# Mutating a minibinder against a PepSY-like protein from Mucilaginibacter

The starting design was a 77-residue minibinder, modelled against a beta-lactamase-inhibitor-like PepSY-like domain-containing protein from Mucilaginibacter.

Target sequence: MKTACLTLLIALLGLNALAQDSLEIKYPKTYKAVYKTVHALPEVKDFLTSAKNSKPVAAINGPNNSWHNYWEVQVGLSNLDMLRTNFHLFVNPKTLRVYYLDEYDDGNGLNFKLITLQQWRKWRSTKAWQKMHKYKNGELVTDTN

Starting binder: MIILEDFIKILNPSQKLAIRVDGEQYYINSVSDTLEYLKKNGLEELLKYKVIDVPLEPGQAQGDPSIYSVVEIKKID

Structure prediction before any mutation:
């Protein structure tokens, strides 16, 4: 009984380490697909490579009920024993389409909007992509000075 | 490899950042202010520098509770 008790304790410690990835265990196919999709994005590759010495991460948090149960991915840094998100992505778990979460002030306070990856890539290079910006009919307003 | 000009486009425009280059560190109130800040201070050439690291660091100023993404850059060539 004595040797069996020690072996069980070691197995439990190993099991706890595996439980830290419970999302991958619970949704293995979706997790793998989301992981592959996100890590193929040039924006994620560029961030992870550029920040390589600062414990960069693309943290897959799974479905978020505030965002259509799309899978939240936080891309950021963990080198101060905390996750500091540099940008948020959301992935439709069925189509694997990627969205960017725009956190912006439109003059009336903080707002949040999911935009498509194509919209993000287009709009982030425009003069209107500033701290304060707004949307009209789903489009970034570009009539700014 | 990504240059500073392109890297700041993937950050949230309201995010605070610092730019570190050649032992100097410049604090910018928001990502969207970066171009104006660099132009005003005669540092526009830094936009073409490559990003080599992005450490998280607490603010240096007394009473500044912020944690900054410090974008470390280096001249290409």
């Amino acid at each position: 009984m004595k040797t069996a008790c020690l072996t069980l304790l070691i197995a439990l410690l190993g099991l706890n380490a595996l439980a830290q990835d419970s999302l991958e265990i619970k949704y293995p196919k979706t997790y793998k697909a989301v992981y592959k999709t996100v890590h193929a994005l040039p924006e994620v590759k560029d961030f992870l490579t550029s920040a390589k010495n600062s414990k960069p991460v693309a943290a897959i948090n799974g479905p978020n009920n505030s965002w259509h149960n799309y899978w939240e991915v936080q891309v950021g840094l963990s080198n101060l024993d905390m996750l500091r998100t540099n940008f948020h992505l959301f992935v439709n778990p069925k189509t694997l389409r990627v969205y960017y979460l725009d956190e912006y002030d439109d003059g009336n306070g903080l707002n949040f909007k999911l935009i498509t990856l194509q919209q993000w890539r287009k709009w982030r290079s425009t003069k209107a992509w500033q701290k304060m910006h707004k949307y009209k009919n789903g489009e970034l307003v570009t009539d700014t000075n | 490899m990504i240059i500073l000009e392109d890297f700041i486009k993937i950050l949230n425009p309201s995010q605070k950042l610092a730019i570190r280059v050649d032992g100097e560190q410049y604090y910018i109130n928001s990502v969207s202010d970066t171009l104006e800040y660099l132009k005003k201070n005669g540092l526009e050439e830094l936009l073409k520098y490559k990003v080599i690291d992005v450490p998280l660091e607490p603010g240096q100023a007394q009473g500044d509770p912020s944690i900054y993404s410090v974008v470390e850059i280096k001249k290409i060539d």

The binder's first helix lay against the target's helices, with F7 on target F47, K9 on target R124 and S125, and I10 among target E43, F87 and W120. Binder P13, S14 and S32 met the target loop spanning W129 to K131. Binder L56, I67 and S69 faced the target strands around L77, R84 and N86.

All structures and binding outcomes described here were computed, and none was measured. Each mutant was made from the current lead, the best design up to that point, and compared with it.

## The strand facing the target's sheet

The first mutant changed S to D at position 69, and the calculation strongly favored it. In the binder's fourth strand, the serine had hydrogen-bonded to target N86. The aspartate formed a salt bridge with target R84 instead. The pose shifted, bringing the backbones of binder P55 and L56 into hydrogen bonds with R84, while binder V51 and D53 lost their packing and backbone bond, respectively, with target S50. Pairing a carboxylate with the positive arginine probably outweighed those losses. This mutant became the current lead, and D69 was carried forward.

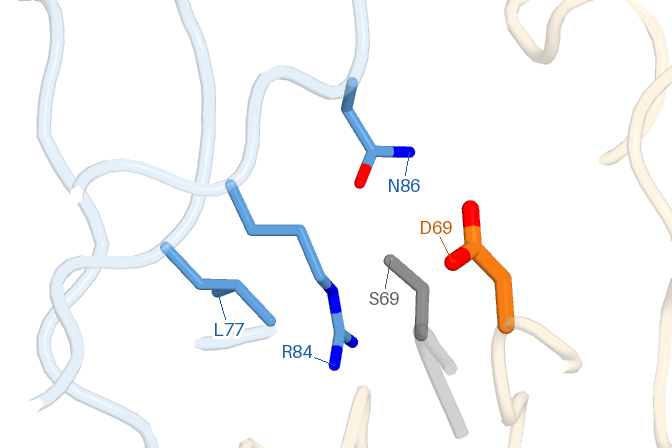
S to D at binder position 69, with the old side chain in gray, the new one in orange, and target L77, R84 and N86 in blue. Only one of the repeated predictions is pictured each time, with dashes for its possible hydrogen bonds; the text goes by what most predictions agree on, which may be fewer bonds.

## The first helix and the surrounding loops

Changing I to H at position 10 was predicted to be very harmful. In the current lead, this helix residue packed against target E43 and W120, but histidine kept only E43. A flat, polar ring was probably a poor substitute for a hydrocarbon side chain beside the tryptophan.

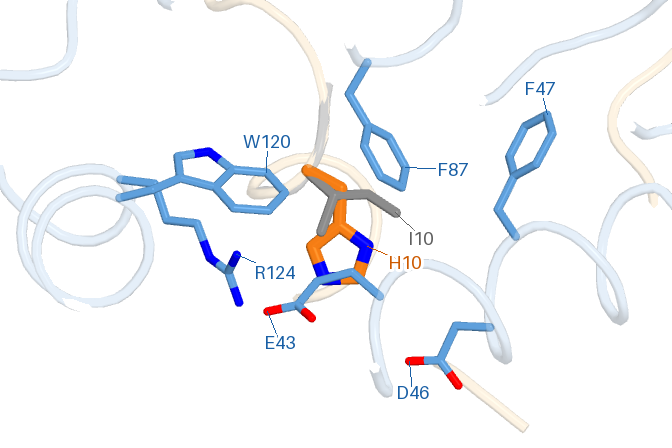
I to H at position 10, among target E43, F47, F87 and W120.

The next mutant combined L to G at position 11, N to H at position 29 and L to F at position 56, all in loops. It was far inferior by the score. L11 had only grazed target N86, and the glycine backbone now bonded to target Y100. H29 gave up a faint contact with target K131. F56 kept the leucine's contacts with target L77, N79 and R84 and added S54 and S78. However, the pose moved, and binder P13 and S14 came away from target Q130 and K131. That may have cost more than the new contacts supplied, though no single mutation could be blamed.

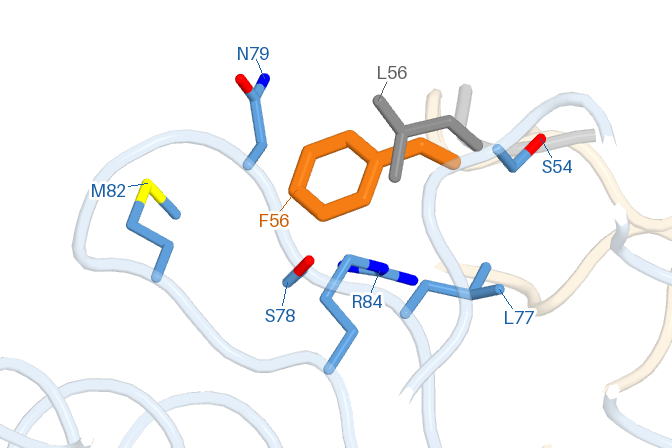
L to F at position 56, with target S54, L77, S78, N79 and R84.

The calculation strongly disfavored I to S at position 10. The mutant could not be placed on the target with confidence, so no new contacts could be read. Serine is small and polar, and presumably could not replace the isoleucine's packing on target E43 and W120.

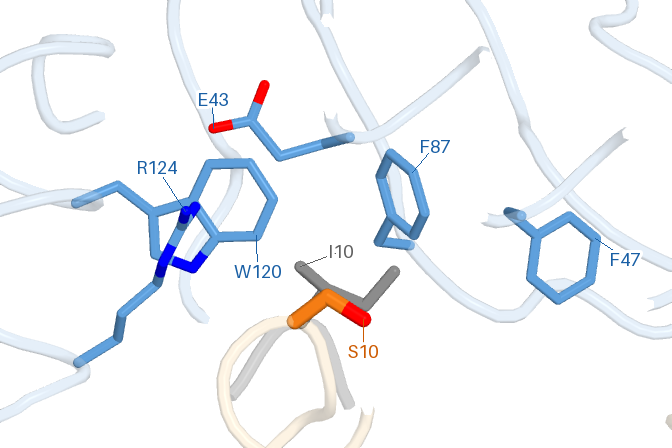
I to S at position 10, laid onto the current lead's pose near target E43, F47 and W120.

A mutant with I to W at position 10 was also predicted to be very harmful, and its pose was uncertain. Tryptophan offers plenty of hydrophobic surface, so the result suggested that size and shape mattered too in the space beside target W120.

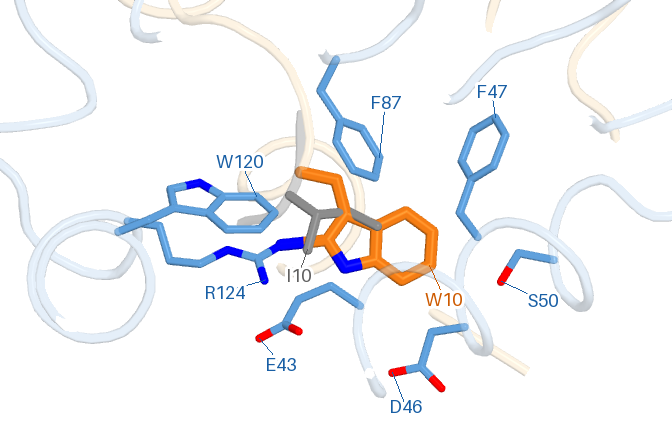
I to W at position 10, with target E43, F47, F87 and W120.

Together, I to H at position 2, K to D at position 9 and Q to T at position 15 were far inferior by the score. H2 lost the isoleucine's packing on target D46, and D9 only brushed target R124, against which the lysine had packed. Neither residue at position 15 held a steady contact. Binder I10 gained target F87, but binder P55 lost its bond to target R84. An acid near R124 might look attractive, yet no salt bridge appeared, and the lost packing may have mattered more.

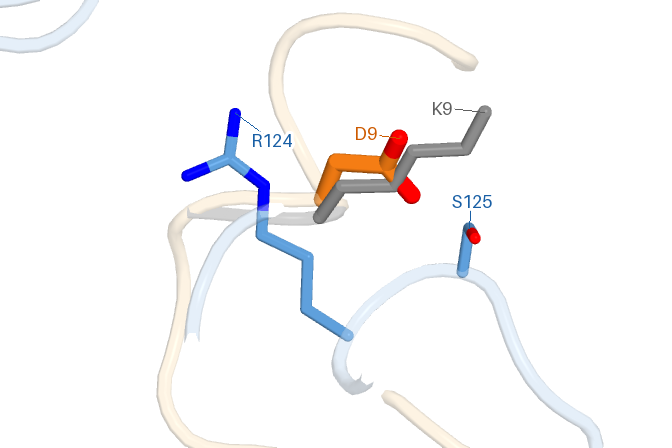
K to D at position 9, beside target R124 and S125.

Replacing L with H at position 11 was strongly disfavored by the calculation and left no reliable pose. This loop leucine had made only marginal contact with target N86, so its contacts did not explain the result.

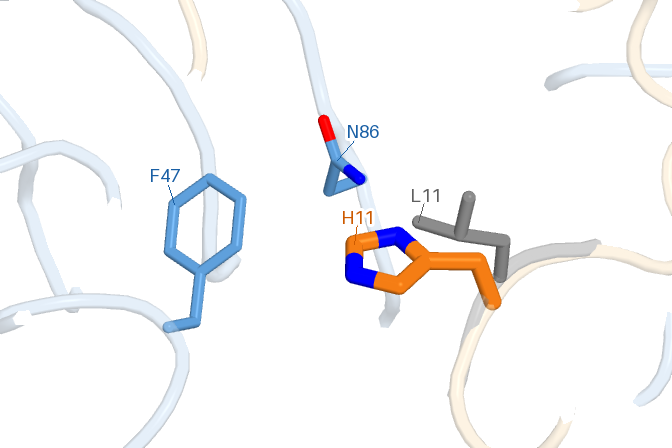
L to H at position 11, laid onto the current lead's pose near target F47 and N86.

With I to T at position 10, the mutant was far inferior by the score, again without a trustworthy placement. Threonine is branched like isoleucine, but shorter and with a hydroxyl group. Branching alone apparently could not sustain the packing against target E43 and W120.

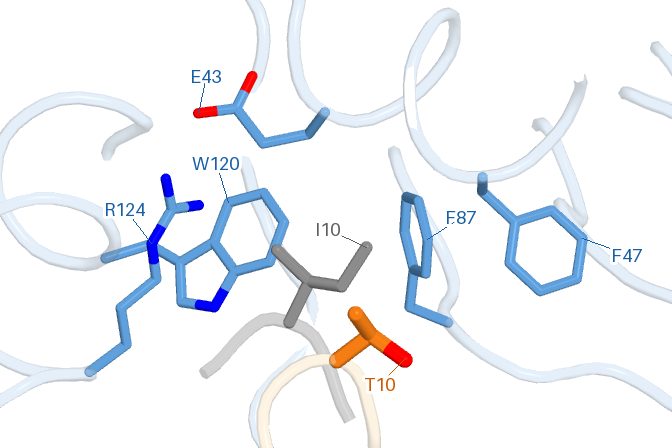
I to T at position 10, with target E43, F47, F87 and W120.

## Contacts with the target's loops and sheet

One mutant joined P to V at position 13, S to K at position 32 and D to E at position 69, a combination predicted to be very harmful. Binder P13 had rested on target W129 and Q130, S32 had bonded to the backbone of target K131, and D69 had paired with target R84. No dependable pose remained. Glutamate preserved the charge at position 69, but whether its extra length was tolerated could not be separated from the other mutations.

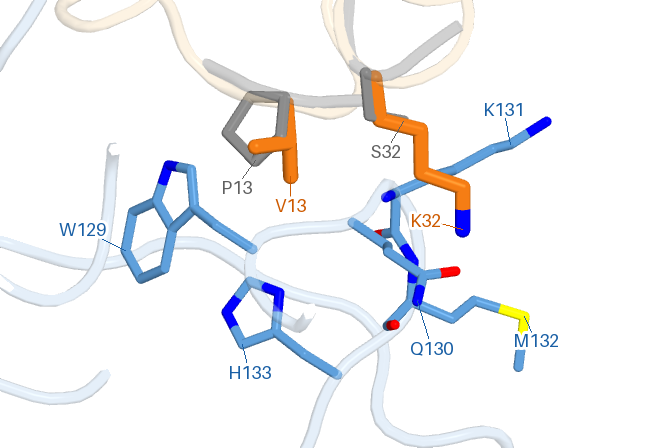
P to V at position 13 and S to K at position 32, laid onto the current lead's pose by target W129, Q130 and K131.

The calculation strongly disfavored a mutant carrying I to S at position 2, I to V at position 10 and P to Q at position 55. V10 still packed on target E43 and W120, but S2 had little hold on target D46. Q55 lost the proline's backbone bond to target R84 and merely skimmed target S54 and L77. In the shifted pose, binder D69 gained a bond to target N86, while L56 lost its bond to R84 and S30 and S32 loosened from target K131. With losses so scattered, valine's own effect remained unknown.

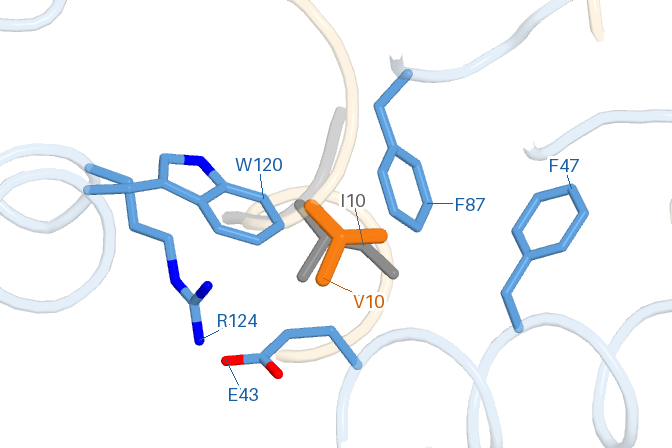
I to V at position 10, among target E43, F47, F87 and W120.

On its own, S to K at position 32 was predicted to be very harmful. In the binder's second helix, the lysine packed on target Q130 and K131 but lost the serine's hydrogen bond to the K131 backbone. Binder P13 and S14 also lost their packing on those target residues. A long, positive side chain beside a target lysine probably disturbed a close fit that the small serine allowed.

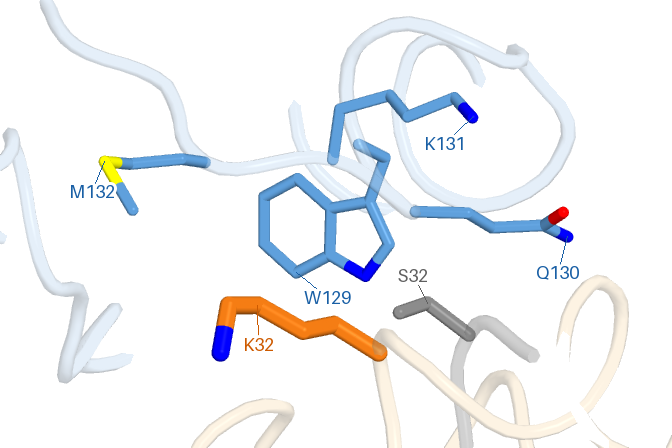
S to K at position 32, against target W129, Q130 and K131.

A mutant with L to M at position 11, P to K at position 55 and P to A at position 58 was far inferior by the score, and its position on the target was unresolved. L11 and P58 had lightly touched target N86 and R84, respectively, while the P55 backbone had bonded to R84. Removing the prolines may have loosened the loop facing that arginine, but the cause was not isolated.

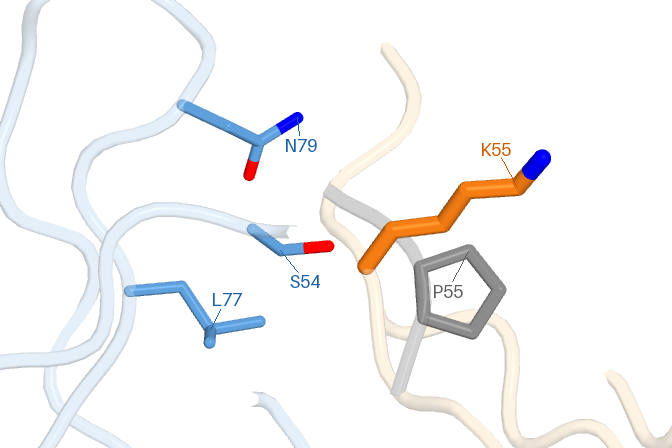
P to K at position 55, near target S54, L77 and N79.

The next mutant brought together K to L at position 9, L to N at position 56 and E to D at position 57, and the calculation favored it. L9 kept the packing on target R124 and added S125, plausibly helped by removing a positive charge beside the arginine. N56 stayed on target L77 and bonded to the backbone of target S78, giving up the leucine's contacts with N79 and R84. Where E57 had only brushed R84, the D57 backbone now bonded to it. So did the backbone of binder Y68, while P55 let go. Binder I10 also gained target F47. The credit could not be divided, and all three mutations were carried forward with D69 in the new current lead.

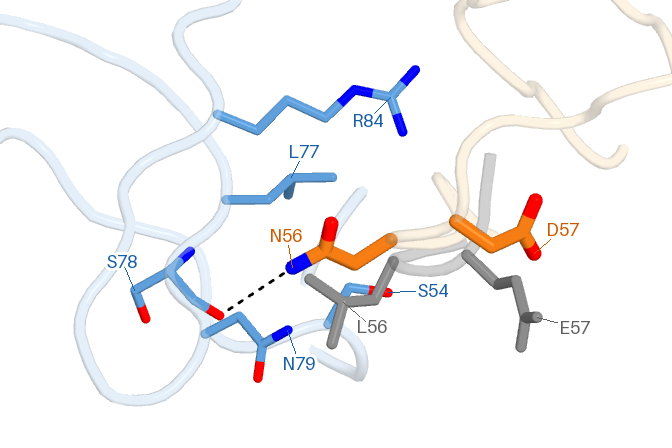
L to N at position 56 and E to D at position 57, with target L77, S78, N79 and R84.

Changing N to F at position 56 was predicted to be very harmful. The ring spread across target L77, S78, N79 and R84, but the asparagine's hydrogen bond to S78 disappeared. Binder D57 and Y68 lost their backbone bonds to R84, and binder N12 lost its bond to the backbone of target E103, although binder S14 gained one to that residue. The broader packing apparently did not repay the disrupted hydrogen bonds.

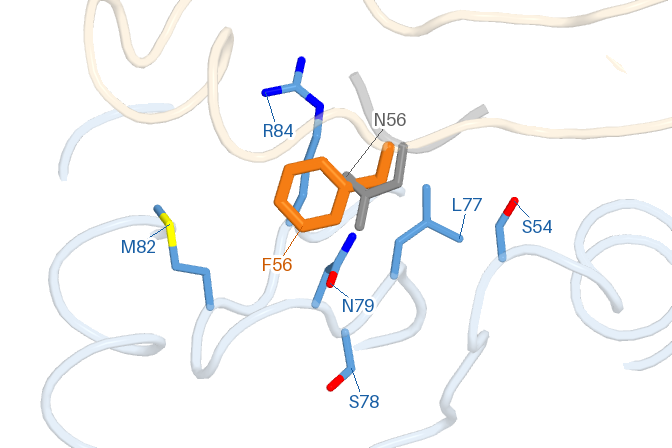
N to F at position 56, with target L77, S78, N79 and R84.

## The third strand and nearby contacts

The calculation strongly disfavored D to Y at position 53, which yielded no credible pose. This strand aspartate had only skirted target S50, N53 and S54. Those faint contacts did not account for so large an effect.

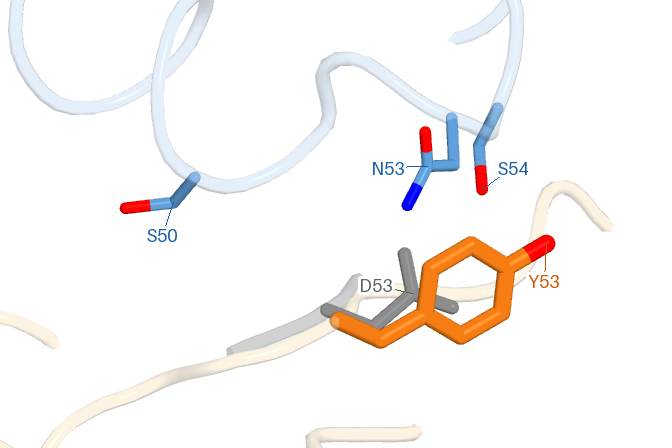
D to Y at position 53, laid onto the current lead's pose beside target S50, N53 and S54.

Combining L to V at position 11, I to S at position 52 and P to N at position 55 gave a mutant far inferior by the score. V11 packed more firmly on target N86, while positions 52 and 55 kept their marginal contacts. The pose shifted, so that binder L9 and I10 reached target W129 and Y100, but F7, L9 and I10 lost packing on target S50, S125 and F47, respectively. Unseating the first helix may have been the cost, though which mutation moved it was unclear.

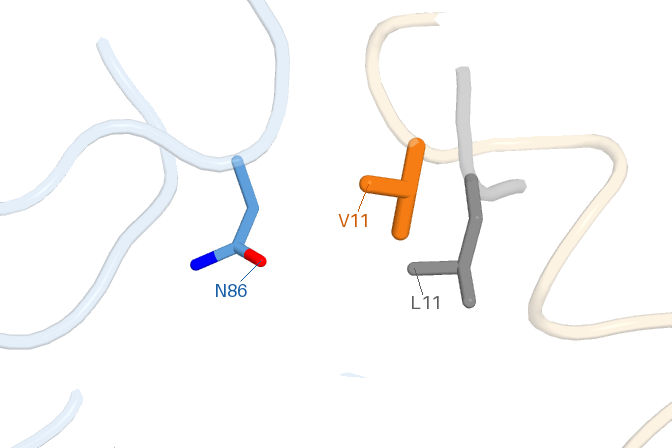
L to V at position 11, next to target N86.

A mutant with L to D at position 9, S to Y at position 30 and D to S at position 53 was predicted to be very harmful and could not be positioned reliably. L9 had packed on target R124 and S125, S30 had rested on target K131, and D53 had been peripheral. As before, aspartate at position 9 came with other mutations, so its share was uncertain.

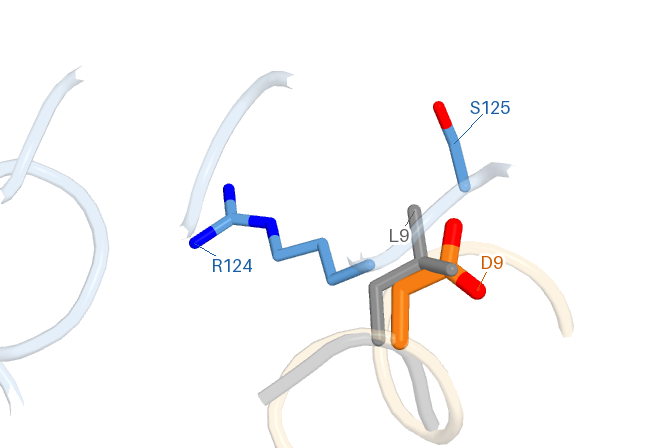
L to D at position 9, laid onto the current lead's pose near target R124 and S125.

## What the predictions favored at this interface

The best design overall carried S to D at position 69, K to L at position 9, L to N at position 56 and E to D at position 57. It was far superior to the start by the score, and its interface was predicted with confidence.

Final binder: MIILEDFILILNPSQKLAIRVDGEQYYINSVSDTLEYLKKNGLEELLKYKVIDVPNDPGQAQGDPSIYDVVEIKKID

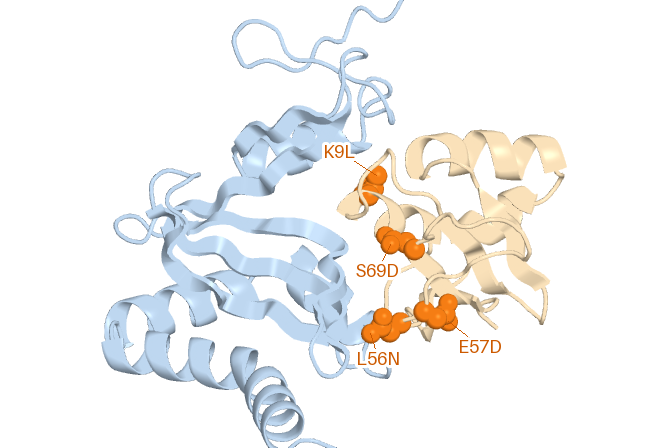
The whole final complex, with the target in pale blue, the binder in pale orange and the side chains that differ from the start as orange spheres.

On the target's sheet, the predictions favored surrounding R84 with partners: a salt bridge from binder D69 and backbone hydrogen bonds from D57 and Y68. Aspartate at position 69 was the only gain traced to a single mutation. At binder position 56, asparagine bonded to target S78 was preferred to phenylalanine, despite the ring's wider contact.

Against the target's helices, the favored design used hydrophobic side chains: I2 on target D46, F7 on F47 and S50, L9 on R124 and S125, and V54 on S50 and A51. Binder position 10, against target E43, F47 and W120, appeared to need a medium-sized aliphatic residue, with isoleucine far ahead of histidine, serine, threonine and tryptophan.

At the target loop from W129 to K131, the predictions favored keeping the compact binder residues P13, S14, S30 and S32, with binder N12 bonded to the backbone of target E103. They argued against lysine at position 32, and against histidine at position 11 or tyrosine at position 53, even though those latter positions had little contact with the target. Extra contacts at one position were a poor guide whenever established packing or hydrogen bonds were lost elsewhere.